# Designing a nanobody against a bacterial globin

The surface this nanobody covers is mostly helical, with nonpolar side chains set among many acidic ones. It belongs to a globin domain-containing protein from a Xanthomonadales bacterium.

Target sequence: MNPEQITRLRRGFALLAADADGFARRFYDELFRIAPDARGLFTVDMALQRTKFVTMMASLVDMLDSASQSDVAARELGERHVGYGVRESDYDAVGTALLICLRHRLGEEWDESMETAWATFYGELAEAMIDGAEQA

Starting nanobody: QVQLQESGGGLVQAGGSLRLSCAASGSNVKDYSFDWDRQAPGKQRELVATIGRFGRIKYADSVKGRFTISRDNAKNTVYLQMNSLKPEDTAVYYCNAFGYFEGSGAAEYWGQGTQVTVSS

A model of the two together, with the target as the first chain:
Amino acid sequence: MNPEQITRLRRGFALLAADADGFARRFYDELFRIAPDARGLFTVDMALQRTKFVTMMASLVDMLDSASQSDVAARELGERHVGYGVRESDYDAVGTALLICLRHRLGEEWDESMETAWATFYGELAEAMIDGAEQA
Amino acid sequence: QVQLQESGGGLVQAGGSLRLSCAASGSNVKDYSFDWDRQAPGKQRELVATIGRFGRIKYADSVKGRFTISRDNAKNTVYLQMNSLKPEDTAVYYCNAFGYFEGSGAAEYWGQGTQVTVSS
């Protein structure tokens, strides 16, 4: 990712951080709305899942300045999720739900450049997580 | 709504190349994942290649290193470049679009197929 894309991502993360648990709640609601079959992948308390989501996002924000460090963090996240049956279509559903929720949270701040930056970020994250899961 | 039209098939000698196109209308290819499937006479439909909405690419083992899937958002078209073709690659090739959408959930569309024939 180039510096301009990183700047757009940091701004987006700052805006969502004001109510991170609320964002995580809307994210899972949207995910289950567009992809109802994804509900079967979560066997734990949804409050715990929202906490894990917020913690993961905060960790990735801290590493945005280094693409190689971001890749290592994503691989470790993928390794920690080994054995849970996440399919290829699940990654598309997750990314779509994320973009929908970001668009709603960011409102007038959301434009094509922001969407491209977040889609690129998510694509790189998903690729690294899948690689991490396959190697573990 | 979304319509998919495959083209680029035909007859080719073993070892040759073809490029299949899947032109979309009624929506943007950037919002979908795309599969290329193929079906030979008397055989079950087989997944050949996938390009996800967010860029992840996957191939069947039988075509790895020979086929390349790609997407051109400006032309609203998905491609399958097929090199080093073998008689076993003879089939009707189908394009499939699949996506998730706010409000409507999942949507899936198929093209009508294009014939590829590889002579020995």

All structures and binding effects here come from computer prediction, not from laboratory testing. Residues are numbered sequentially along each chain, without an antibody numbering scheme. Swaps are always in the binder, and each trial is built on and compared with the running best, initially the starting nanobody.

## Trial 1: F54→L, K58→Y, E102→Y, G105→L

Problem: In CDR2, F54 packs against target D92, G95, L99, A119 and Y122, while K58 grazes target E88. In CDR3, E102 pairs with target R103 and H104, and G105 brushes target I34. What happens when all four change?

Solution: Predicted affinity decreases sharply, and no reliable pose emerges. The blame cannot be divided from this trial alone.

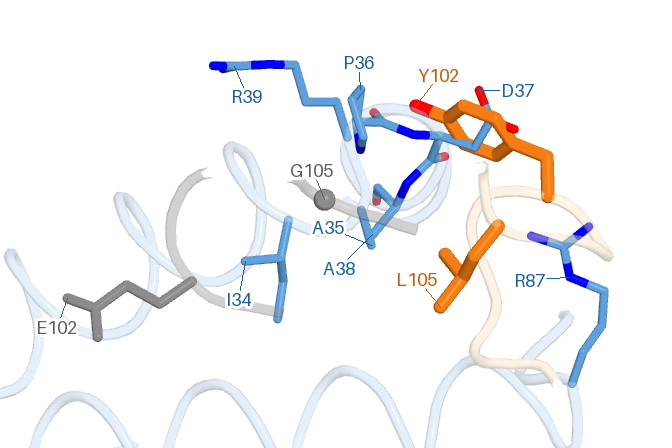
E102→Y and G105→L overlaid on the earlier pose near target I34, A35 and R87, with old side chains gray, new ones orange and target residues blue. In every panel, a dashed line is a polar contact in that particular model; the text follows the consensus of the predictions, so the two can differ.

## Trial 2: F54→H, K58→N, Y100→G, E102→V

Problem: Alongside F54, K58 and E102, this trial changes Y100, which rests on target I34, A35, D92, A93 and T96. How does the combination fare?

Solution: It comes out behind in the prediction, in a different pose. H54 hydrogen-bonds to target E88 through backbone and N58 meets target R87, while G100 and V102 make no lasting contact. Losing several anchors together probably lets the binder shift.

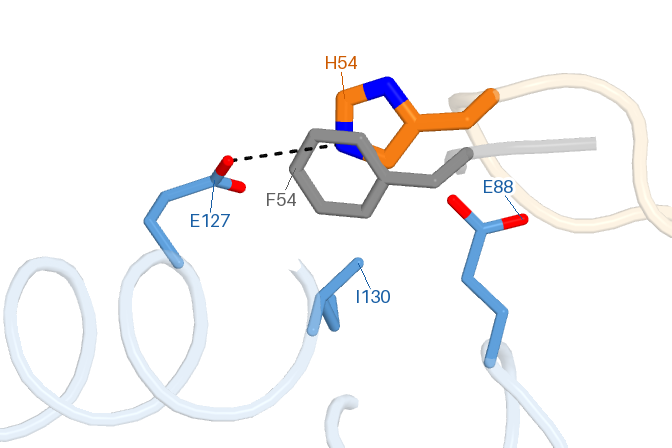
F54→H near target E88, E127 and I130, with the old binder overlaid on the new pose.

## Trial 3: G52→D, R53→F, R56→K, Y100→K

Problem: G52 grazes target D92, and R53 hydrogen-bonds to target D92 and T96. R56 forms salt bridges with target E88, E127 and E134. What follows from swapping these together with Y100?

Solution: The variant is expected to be a much weaker binder, with no dependable pose. An acid beside target D92 and the loss of the Y100 ring are both plausible causes.

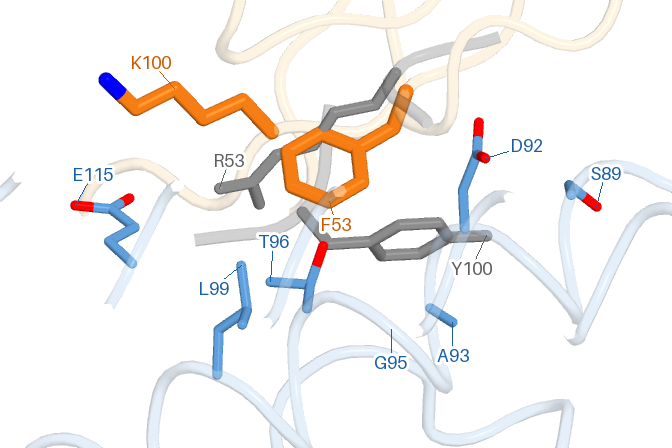
Y100→K and R53→F overlaid on the earlier pose near target D92, A93 and T96.

## Trial 4: F54→L

Problem: F54 lies against target G95, L99, A119 and Y122. What does leucine, also nonpolar, do there?

Solution: Predicted affinity is far lower, and the binder finds no convincing pose. The small target residues G95 and A119 seem to leave a hollow that suits a flat ring better than a branched chain. This swap could by itself account for trial 1.

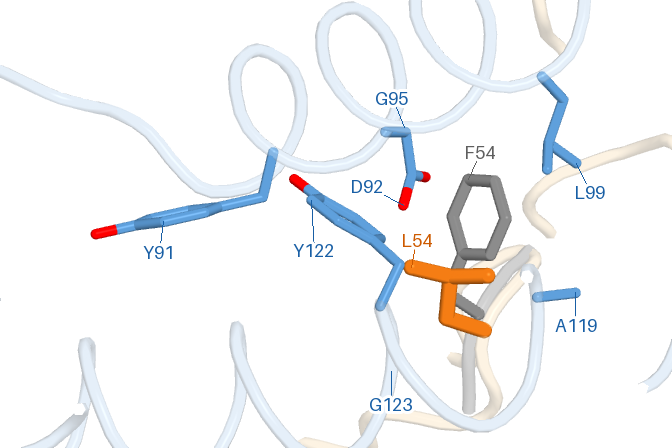
F54→L overlaid on the earlier pose near target G95, L99, A119 and Y122.

## Trial 5: F101→Y

Problem: F101 only skims target I34. What does adding a hydroxyl do?

Solution: The swap is expected to hurt. Y101 skims the same residue, so the contacts offer no explanation.

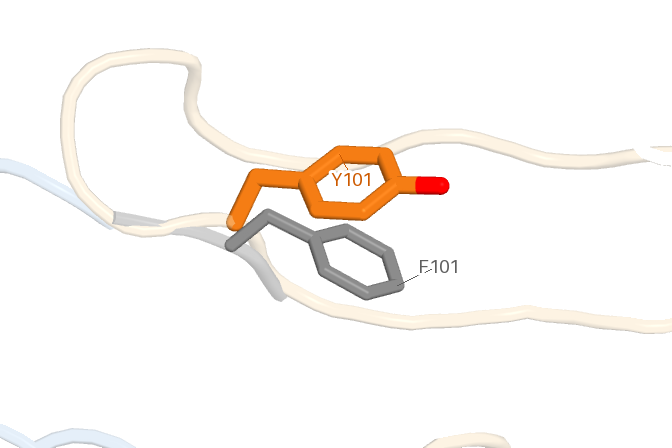
F101→Y, with no target residue close enough to draw.

## Trial 6: G52→R

Problem: G52 makes only glancing contact with target D92. How does a long, positive side chain fare here?

Solution: Predicted affinity increases, and this becomes the running best. R52 packs against target D92 and forms a salt bridge with it, likely the main benefit. Binder S33 also gains a hydrogen bond to target D92, and binder R56 a salt bridge to target D131.

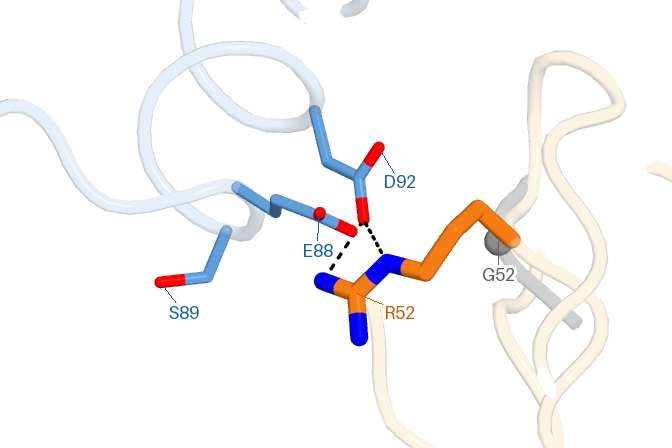
G52→R near target E88, S89 and D92.

## Trial 7: S104→T

Problem: S104 has no stable contact with the target. Does an extra methyl group matter?

Solution: Predicted affinity is about the same, and the swap is not kept. T104 likewise stays clear of the target.

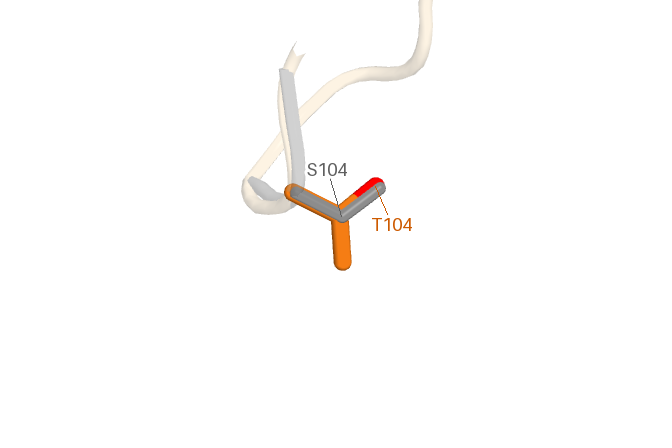
S104→T, with no target residue close enough to draw.

## Trial 8: R53→F, R56→F, E102→D, G105→A

Problem: R53 hydrogen-bonds to target T96, and R56 pairs with target E88, E127, D131 and E134. E102 reaches target R103 and H104, while G105 brushes target I34. What do these swaps do together?

Solution: The variant comes out far behind in the prediction, without a trustworthy pose. Phenylalanine cannot replace the salt bridges of R56, and aspartate has less reach than E102, though neither effect is isolated.

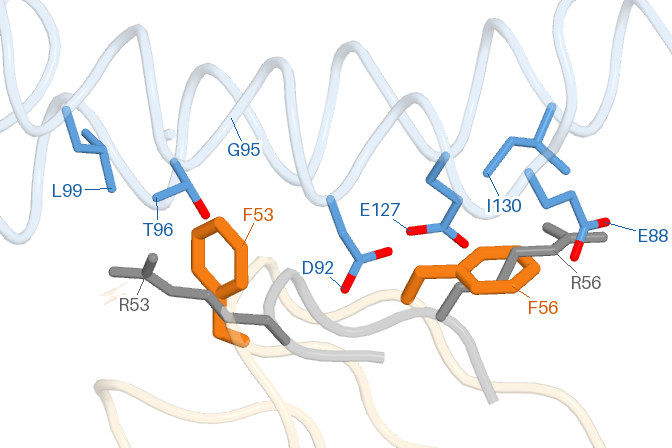
R56→F and R53→F near target E88, T96, E127 and I130.

## Trial 9: F54→Y

Problem: F54 sits among target G95, L99, A119 and Y122. What if its ring carries a hydroxyl?

Solution: Predicted affinity is lower. Y54 keeps the packing and hydrogen-bonds to target T96, while binder K58 gains a salt bridge to target E134. These additions do not explain the decline, though burying a polar group may cost more than they return.

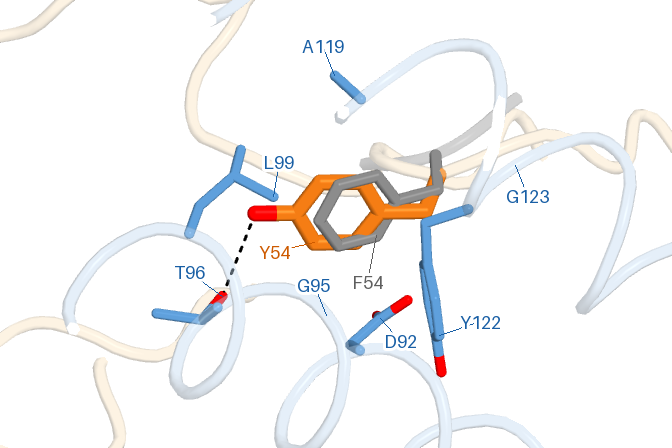
F54→Y near target G95, T96, L99 and Y122.

## Trial 10: Y100→R

Problem: Y100 spans target I34, A35, D92, A93 and T96. How does arginine do on this partly acidic patch?

Solution: The swap is expected to hurt badly. R100 makes no lasting contact, and binder E102 loses its hydrogen bond to target H104. The patch apparently needs ring packing more than charge, consistent with the glycine and lysine variants.

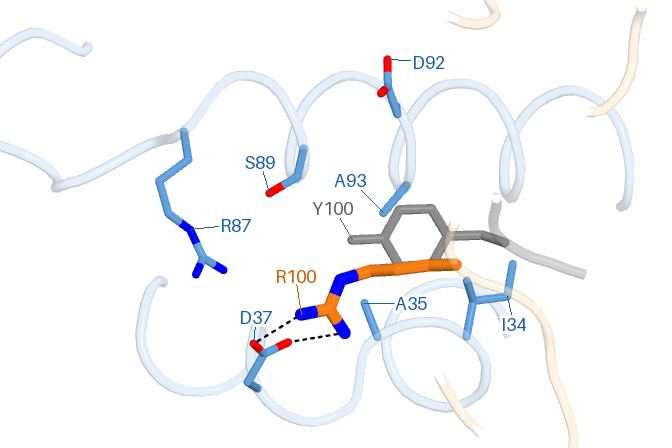
Y100→R near target I34, A35, D92 and A93.

## Trial 11: R53→T

Problem: R53 hydrogen-bonds to target T96. What happens with a short, neutral side chain?

Solution: The variant is expected to be a stronger binder and becomes the running best. T53 packs on target D92, while its bond to target T96 and that of binder S33 to target D92 disappear. A compact residue may fit better beside R52, although the contacts do not settle this.

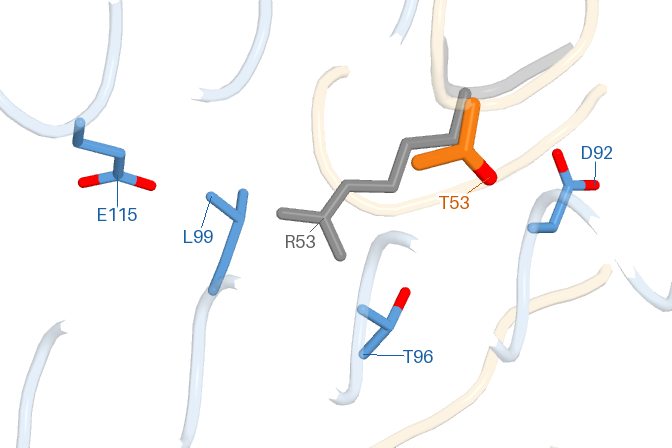
R53→T near target D92, T96 and L99.

## Trial 12: G99→A

Problem: G99, just before Y100, has no steady hold on the target. What does alanine change?

Solution: Predicted affinity decreases. A99 makes no stable contact either, so the cause may lie in the loop, where glycine permits unusual backbone angles.

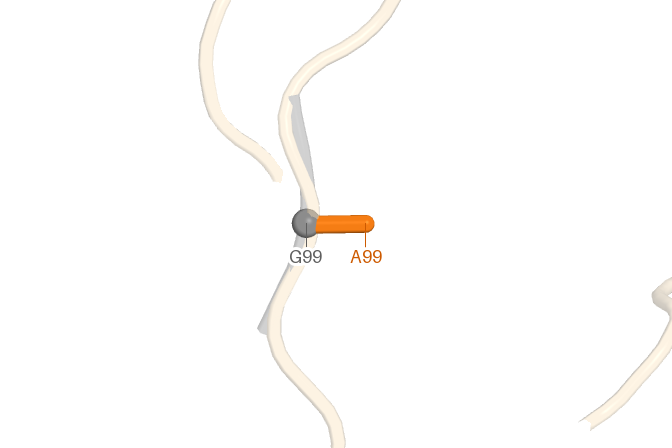
G99→A, with no target residue close enough to draw.

## Trial 13: I57→K

Problem: I57 neighbours R56 but does not engage the target. Does a positive charge here matter?

Solution: Predicted affinity is essentially unchanged, and the running best stands. K57 finds no partner on the target.

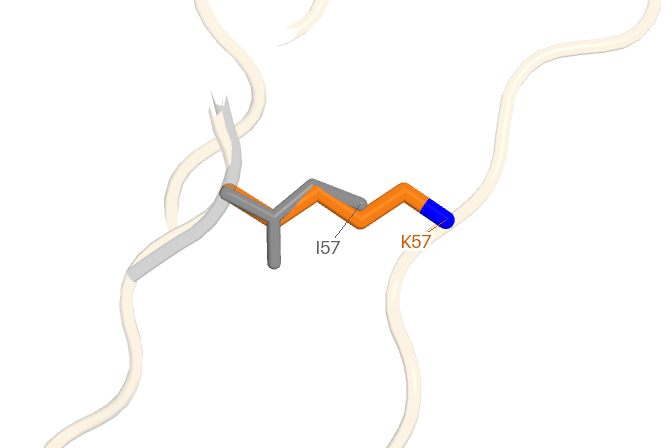
I57→K, with no target residue close enough to draw.

## Trial 14: N28→S

Problem: N28, in CDR1, makes no lasting target contact. What does serine do?

Solution: The variant comes out level in the prediction and is set aside. S28 also stays off the interface.

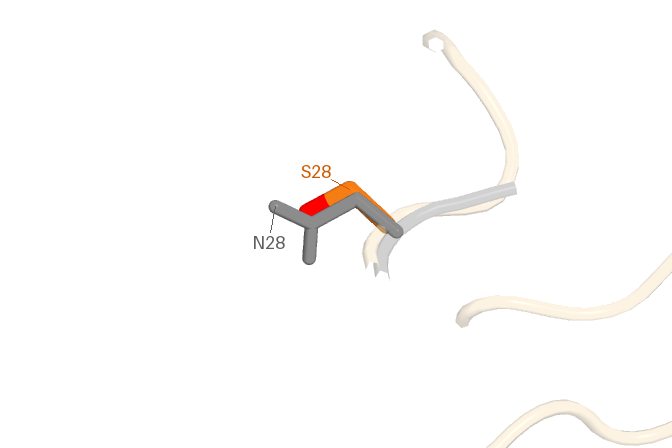
N28→S, with no target residue close enough to draw.

## Trial 15: N28→S, F98→E, F101→E, A106→R

Problem: N28 and F98 have no stable target contacts, while F101 and A106 lightly touch target I34. How does this set fare?

Solution: It comes out ahead in the prediction, and all four swaps are kept. R106 forms a backbone-to-backbone hydrogen bond with target I34, E101 still skims that residue, and S28 and E98 stay clear. Since N28→S was neutral alone, the CDR3 swaps may reshape the loop favorably, but none can be credited individually.

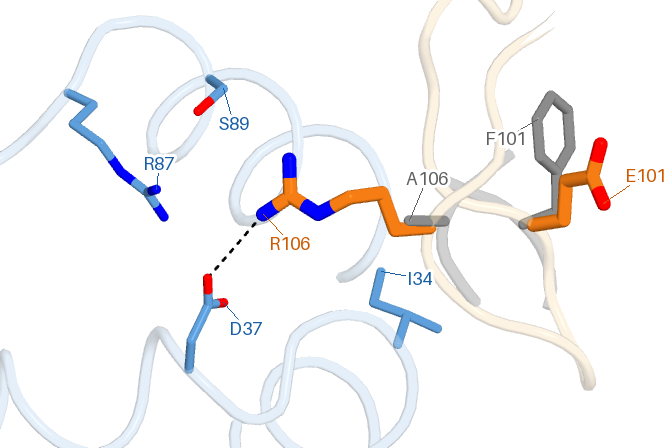
A106→R and F101→E near target I34, D37, R87 and S89.

## What this target wants

The overall best carries N28→S, G52→R, R53→T, F98→E, F101→E and A106→R. Its modelled interface is confident, and it is expected to be a much stronger binder than the starting nanobody.

Final nanobody: QVQLQESGGGLVQAGGSLRLSCAASGSSVKDYSFDWDRQAPGKQRELVATIRTFGRIKYADSVKGRFTISRDNAKNTVYLQMNSLKPEDTAVYYCNAEGYEEGSGRAEYWGQGTQVTVSS

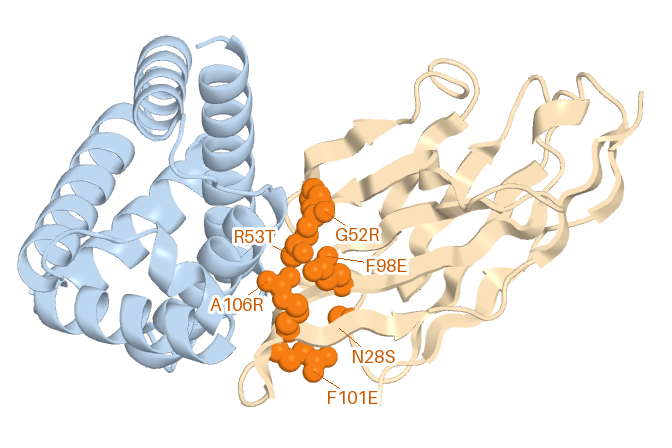
The final complex, with the target pale blue, the binder pale orange and side chains that differ from the start as orange spheres.

The predictions favor two aromatic anchors on the binder: phenylalanine at 54, against target G95, L99, A119 and Y122, and tyrosine at 100, across target I34, A35 and A93. They also favor arginine at 52, paired with target D92, and a compact threonine at 53.

Binder R56, facing the target's acidic cluster, and binder E102, facing target R103 and H104, look worth keeping, although neither was changed alone. The final model adds a backbone bond from binder R106 to target I34, and salt bridges from binder K30 and K58 to target E115 and E88, respectively.

The predictions argue against leucine or tyrosine at binder position 54, arginine at 100, alanine at 99 and tyrosine at 101. Positive charge appears useful where it reaches a target acid, but not at the expense of an aromatic anchor.